The target was a GIY-YIG domain-containing protein, possibly just one domain of it. The site was a largely helical surface, joined by part of a strand, neighboring loops and the C-terminal end of the chain.

Target sequence: MQPAVYILASQRNGTLYIGVTSDLVQRIYQHREHLIEGFTSRYNVTMLVWYELHPTMESAITREKQLKKWNRAWKLQLIEENNVSWQDLWFDII

Starting nanobody (VHH): QLQLVESGGGLVQPGGSLRLSCEASGFTSSTNVEKWYRQAPGKQRELVAFIVSGGYIKYADSVKGRFTISRDNAKNTVYLQMNSLRPEDTAIYYCAKAEFLNQVPKNYWGKGTPVTVSS

Computed backbone of the complex, before any changes:
Amino acid sequence: MQPAVYILASQRNGTLYIGVTSDLVQRIYQHREHLIEGFTSRYNVTMLVWYELHPTMESAITREKQLKKWNRAWKLQLIEENNVSWQDLWFDII
Amino acid sequence: QLQLVESGGGLVQPGGSLRLSCEASGFTSSTNVEKWYRQAPGKQRELVAFIVSGGYIKYADSVKGRFTISRDNAKNTVYLQMNSLRPEDTAIYYCAKAEFLNQVPKNYWGKGTPVTVSS
Repeated sequence: MQPAVYILASQRNGTLYIGVTSDLVQRIYQHREHLIEGFTSRYNVTMLVWYELHPTMESAITREKQLKKWNRAWKLQLIEENNVSWQDLWFDII
Repeated sequence: QLQLVESGGGLVQPGGSLRLSCEASGFTSSTNVEKWYRQAPGKQRELVAFIVSGGYIKYADSVKGRFTISRDNAKNTVYLQMNSLRPEDTAIYYCAKAEFLNQVPKNYWGKGTPVTVSS
């Protein structure tokens, strides 16, 4: 179990999705393969552009709720802080 | 000490089969990604197959239908069954394992096992 909060994007500066999980690799795989019915599957928002590992689910959920309240400009700044080129981080975690 | 040891490579004729094994030691029992890569001379390393937590498996298009990845948890071993081998499958095959260590993604690699497909 590895709690994490993550941001998916449709493309550079595209549509964003924020989620939380207890298993980052499994959850991102599910999004990429369209195994989860919903927003990310319908709009092809599957590129992992940011993530943050947490010691507990409580910490990750608190962070997720915080990020969901942020405006778009703050989310873009967060992504570009360590991922200015908007690389697909999936290949870092597999 | 973390270790991945591949075995099962060798010389085989086109259309033949090989079964590669990768025994892991020193890793935690937590969910991991187990993978097979290959690298042909003069080419970049390419992902052949992987298993992620939840039992999801994916293959490169070039091997789909011919190769099968599997895991024996009791032996802490990952296999790659390679059938209908072709000369273009000639490469050094590496097993790899990904986990998060101190909240940082880490990849671990075996030394590789060579596979040659030739008449």

Every structure and binding effect here came from predicting and assessing the complex, not from measurement. Residues are numbered sequentially along each chain, not by an antibody scheme.

The first mutant carried K58N in the binder's CDR2, where Lys58 formed a salt bridge with target Glu33. Predicted binding was about the same, and the parent sequence was kept. Asn58 only grazed target Tyr29 and Glu33, suggesting that the salt bridge was dispensable.

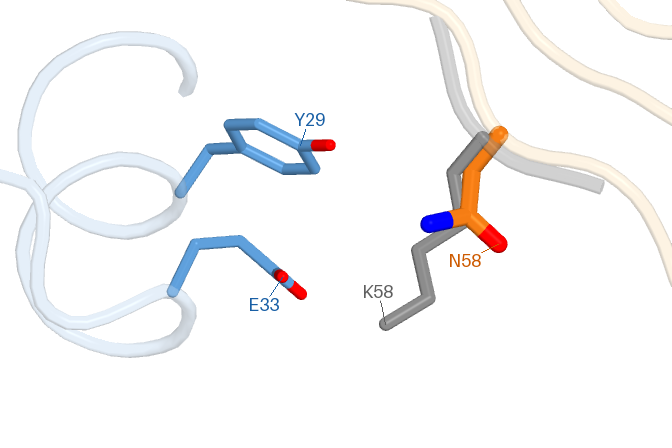
K58N beside target Tyr29 and Glu33, with the old side chain in gray, the new one in orange and target residues in blue. In every panel, a dashed line is a polar contact in that particular model; the discussion ignores those that don't recur across predictions.

K58H replaced the same partner of target Glu33 with histidine. The calculation disfavored this swap, and it was dropped. The mutant could not be placed reliably. Since asparagine had been tolerated, the ring's shape was a likelier problem than the lost charge.

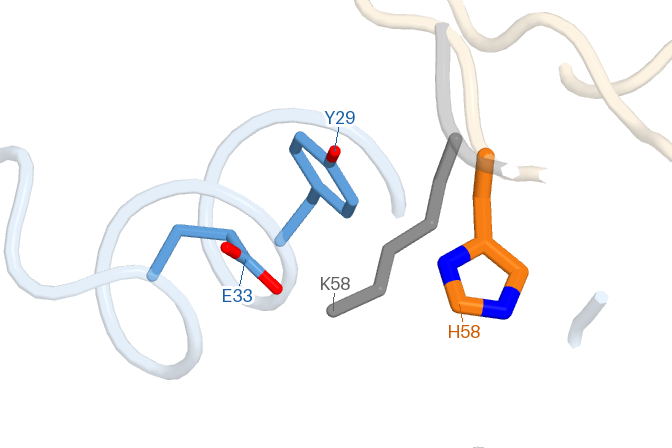
K58H with target Tyr29 and Glu33.

In CDR1, V33E changed a valine that rested against target Val25 and Ile94. It was computed to be strongly unfavorable, so valine stayed. No dependable binding geometry emerged, plausibly because a carboxylate would have to shed water to sit between aliphatic side chains.

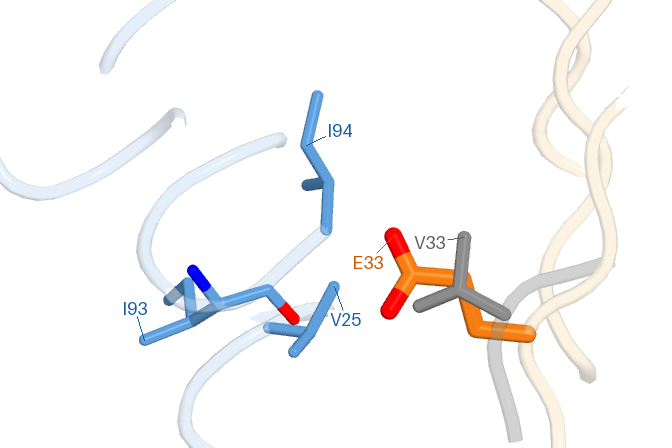
V33E laid onto the parent's pose, with target Val25, Ile93 and Ile94.

Q103R altered a CDR3 glutamine lying against target Leu53. The swap was predicted to boost binding and entered the parent sequence. Arg103 lay against the same leucine, so the contacts did not explain the gain, although its longer aliphatic stem may have covered that residue better.

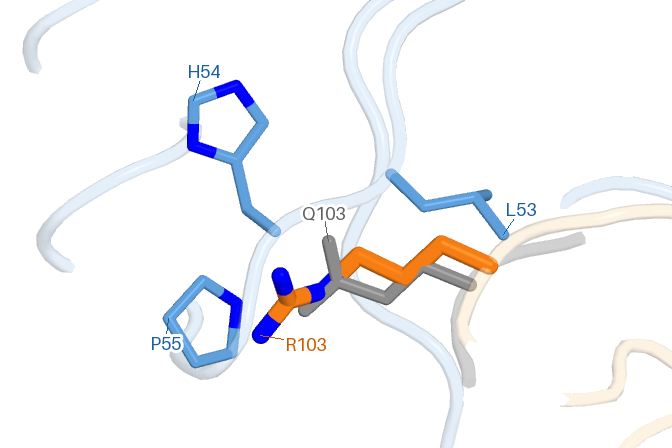
Q103R near target Leu53, His54 and Pro55.

Next came S53K in CDR2, where the binder's serine hydrogen-bonded to target Asp23 and made a backbone hydrogen bond with target Gln26. Predicted binding diminished sharply, and serine was retained. The model found no convincing arrangement for the mutant. Lysine might seem a natural partner for aspartate, but it was probably too long for a place where a small hydroxyl already reached.

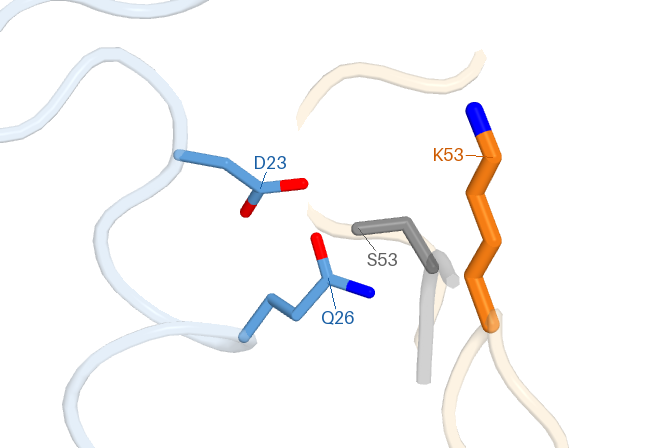
S53K with target Asp23 and Gln26.

F100V exchanged the CDR3 phenylalanine that, in this parent, contacted target Gln2, Tyr51, Leu53 and Ile93. The calculation heavily disfavored it, and Phe100 remained. The mutant's pose was uncertain, but valine presumably lacked the reach to span the strand and the C-terminal helix as the ring had.

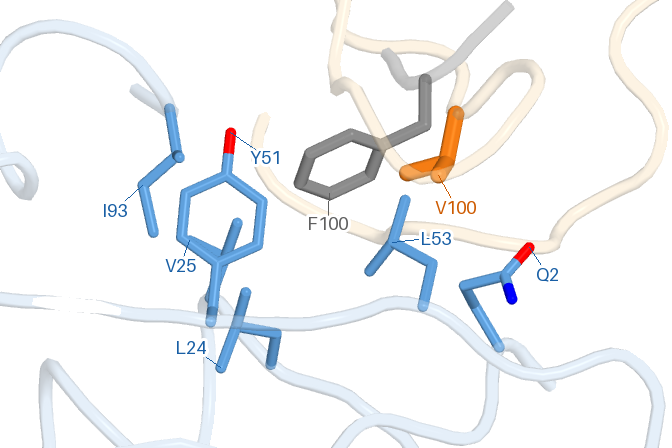
F100V among target Gln2, Leu24, Val25, Tyr51, Leu53 and Ile93.

R103L returned to the CDR3 arginine resting on target Leu53. This swap was computed to be favorable and was carried forward. Leu103 touched target His54 as well as Leu53. Elsewhere, binder Lys58 gained contact with target Tyr29, and binder Phe100 with target Leu24 and Val25. A compact hydrophobic side chain probably suited this patch and let the nanobody settle more closely.

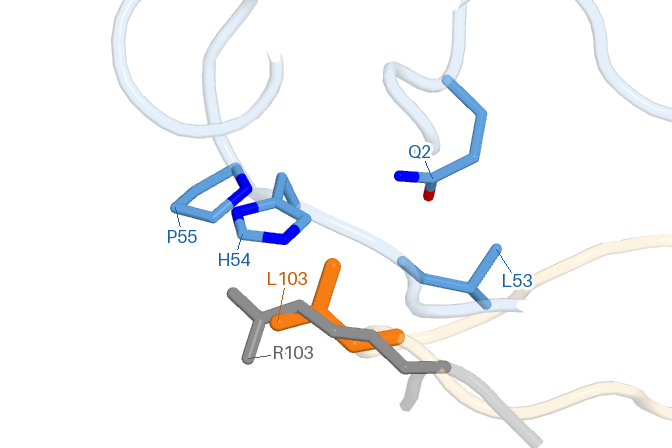
R103L with target Gln2, Leu53, His54 and Pro55.

K35F replaced a CDR1 lysine that lay against target Ile94 and hydrogen-bonded to its backbone. It was predicted to diminish binding greatly and was not kept. No trustworthy pose resulted. Ile94 ended the modelled chain, so the lysine's amine may have complemented the terminal carboxylate, which a phenyl ring could not do.

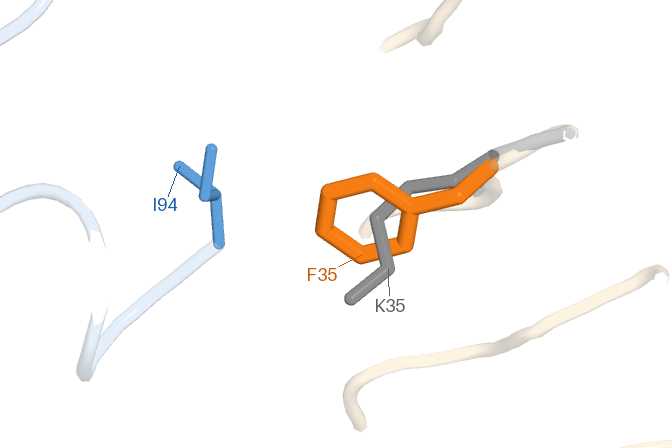
K35F superimposed on the parent's pose, beside target Ile94.

In CDR3, N107K changed an asparagine that only brushed target Ile94. The calculation favored the mutant, which became the parent sequence. Lys107 hydrogen-bonded to the backbone of target Phe91, Asp92 and Ile94 and leaned against Asp92. The C-terminal end of a helix exposes carbonyl oxygens and carries partial negative charge, so the long, positive side chain likely served as a cap.

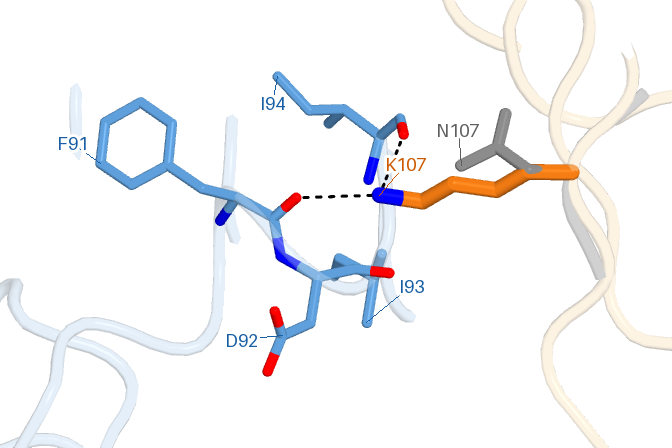
N107K with target Phe91, Asp92, Ile93 and Ile94.

F50Y added a hydroxyl to the CDR2 ring that sat against target Tyr29 and Trp90. The computed effect was neutral, leaving Phe50 in place. Tyr50 kept both neighbors and also reached target Ile94, but the shared aromatic ring apparently did the useful work.

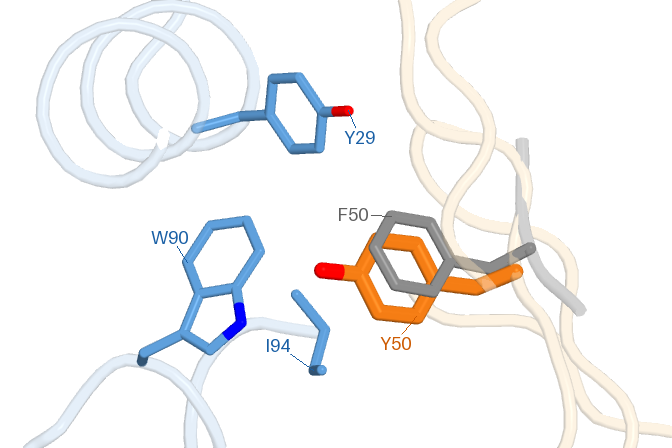
F50Y beside target Tyr29, Trp90 and Ile94.

K107F put an aromatic ring in place of the binder lysine bonded to the backbone of target Phe91, Asp92 and Ile94. The result was computed to be highly unfavorable, and lysine stayed. Phe107 settled against target Ile93 and Ile94, but this nonpolar contact seemed a poor exchange for the hydrogen bonds and charge.

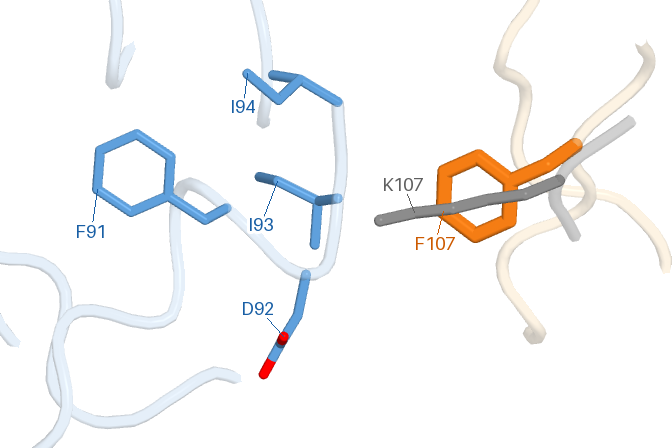
K107F with target Phe91, Asp92, Ile93 and Ile94.

K35Y revisited the CDR1 lysine that held the backbone of target Ile94. The calculation strongly disfavored this mutant too, and it was set aside. Its placement was unreliable. Tyrosine can donate a hydrogen bond yet fared poorly like phenylalanine, which pointed to a need for positive charge, a slender side chain, or both.

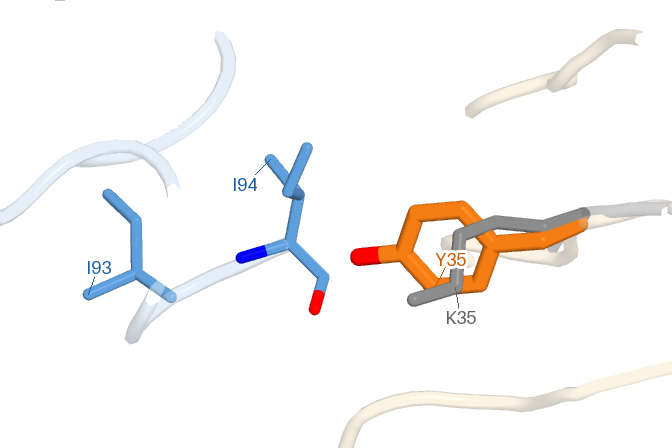
K35Y laid onto the parent's pose, with target Ile93 and Ile94.

V104L lengthened a CDR3 valine that made only glancing contact with target Leu53. Predicted binding hardly moved, and the parent sequence stood. Leu104 was just as peripheral, so the extra carbon probably had little to engage.

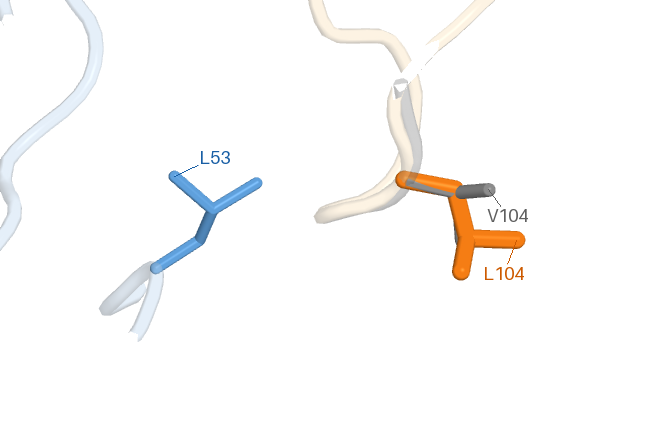
V104L near target Leu53.

N32V changed a CDR1 asparagine at the fringe of target Asp23 and Val25. The calculation was essentially indifferent, and the swap was not adopted. Val32 made firmer contact with target Val25, though perhaps over too little surface to matter.

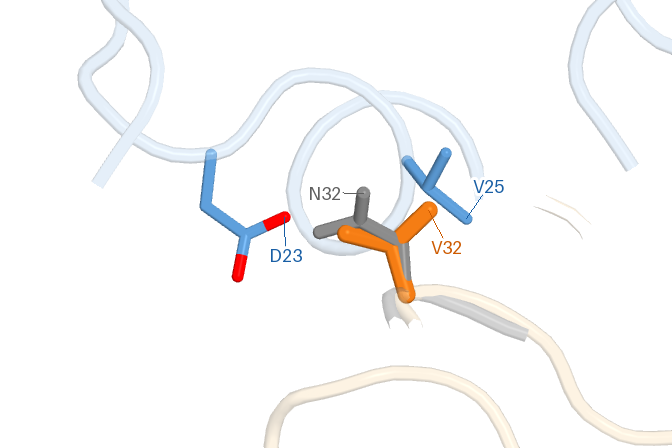
N32V with target Asp23 and Val25.

Y56S replaced the CDR2 tyrosine that lay across target Gln26, Tyr29, Gln30 and Leu35 and hydrogen-bonded to Gln30. The swap was predicted to diminish binding, so tyrosine was kept. Ser56 retained only the contact with Tyr29, and the loss probably reflected both the uncovered helical surface and the missing hydrogen bond.

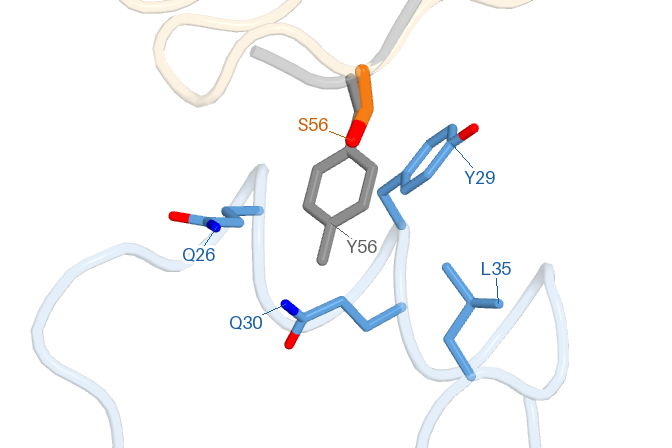
Y56S among target Gln26, Tyr29, Gln30 and Leu35.

K107G removed the binder side chain that reached the backbone of target Phe91, Asp92 and Ile94. It was computed to be unfavorable and was discarded. Gly107 made no consistent contact with the target. The penalty was smaller than with phenylalanine, suggesting that a bulky nonpolar group here cost something beyond the loss of the amine.

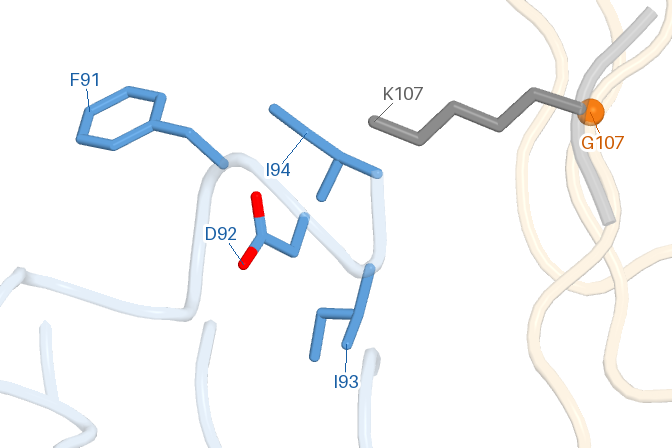
K107G with target Phe91, Asp92, Ile93 and Ile94.

The best design thus differed from the start by Q103L, reached by way of arginine, and N107K. The calculation favored it by a large margin over the starting nanobody, although confidence in its predicted interface was only moderate.

Final sequence: QLQLVESGGGLVQPGGSLRLSCEASGFTSSTNVEKWYRQAPGKQRELVAFIVSGGYIKYADSVKGRFTISRDNAKNTVYLQMNSLRPEDTAIYYCAKAEFLNLVPKKYWGKGTPVTVSS

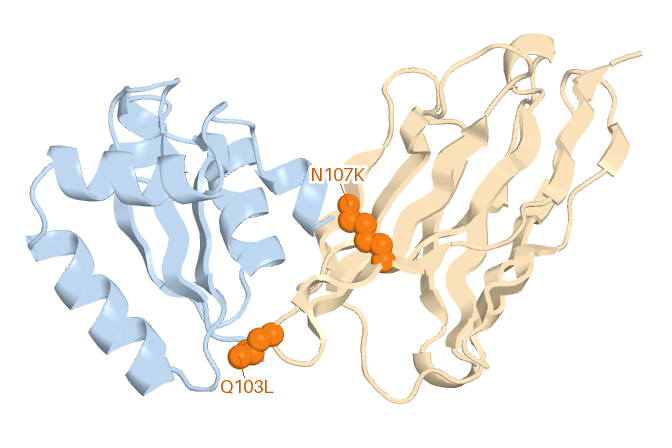
The final complex, with the target in pale blue, the binder in pale orange and the side chains changed by Q103L and N107K as orange spheres.

Taken together, the predictions favored hydrophobic coverage of the site, with binder Lys35 and Lys107 meeting the backbone at the target's C-terminal end. That preference might differ if the natural chain continues past Ile94. In CDR3 they favored the large ring of Phe100, and leucine at 103 against target Leu53, His54 and Pro55. Elsewhere they preferred nonpolar Val33 against target Val25 and Ile94, small Ser53 bonded to target Asp23, and broad Tyr56 across the helix bearing target Tyr29. Either phenylalanine or tyrosine served at binder position 50, and the swaps tried at 32 and 104 made little difference. Position 58 accepted asparagine but not histidine. By these predictions, the binder changes most to be avoided were aromatic rings at 35 or 107, an acid at 33, a long basic side chain at 53 and a small one at 100.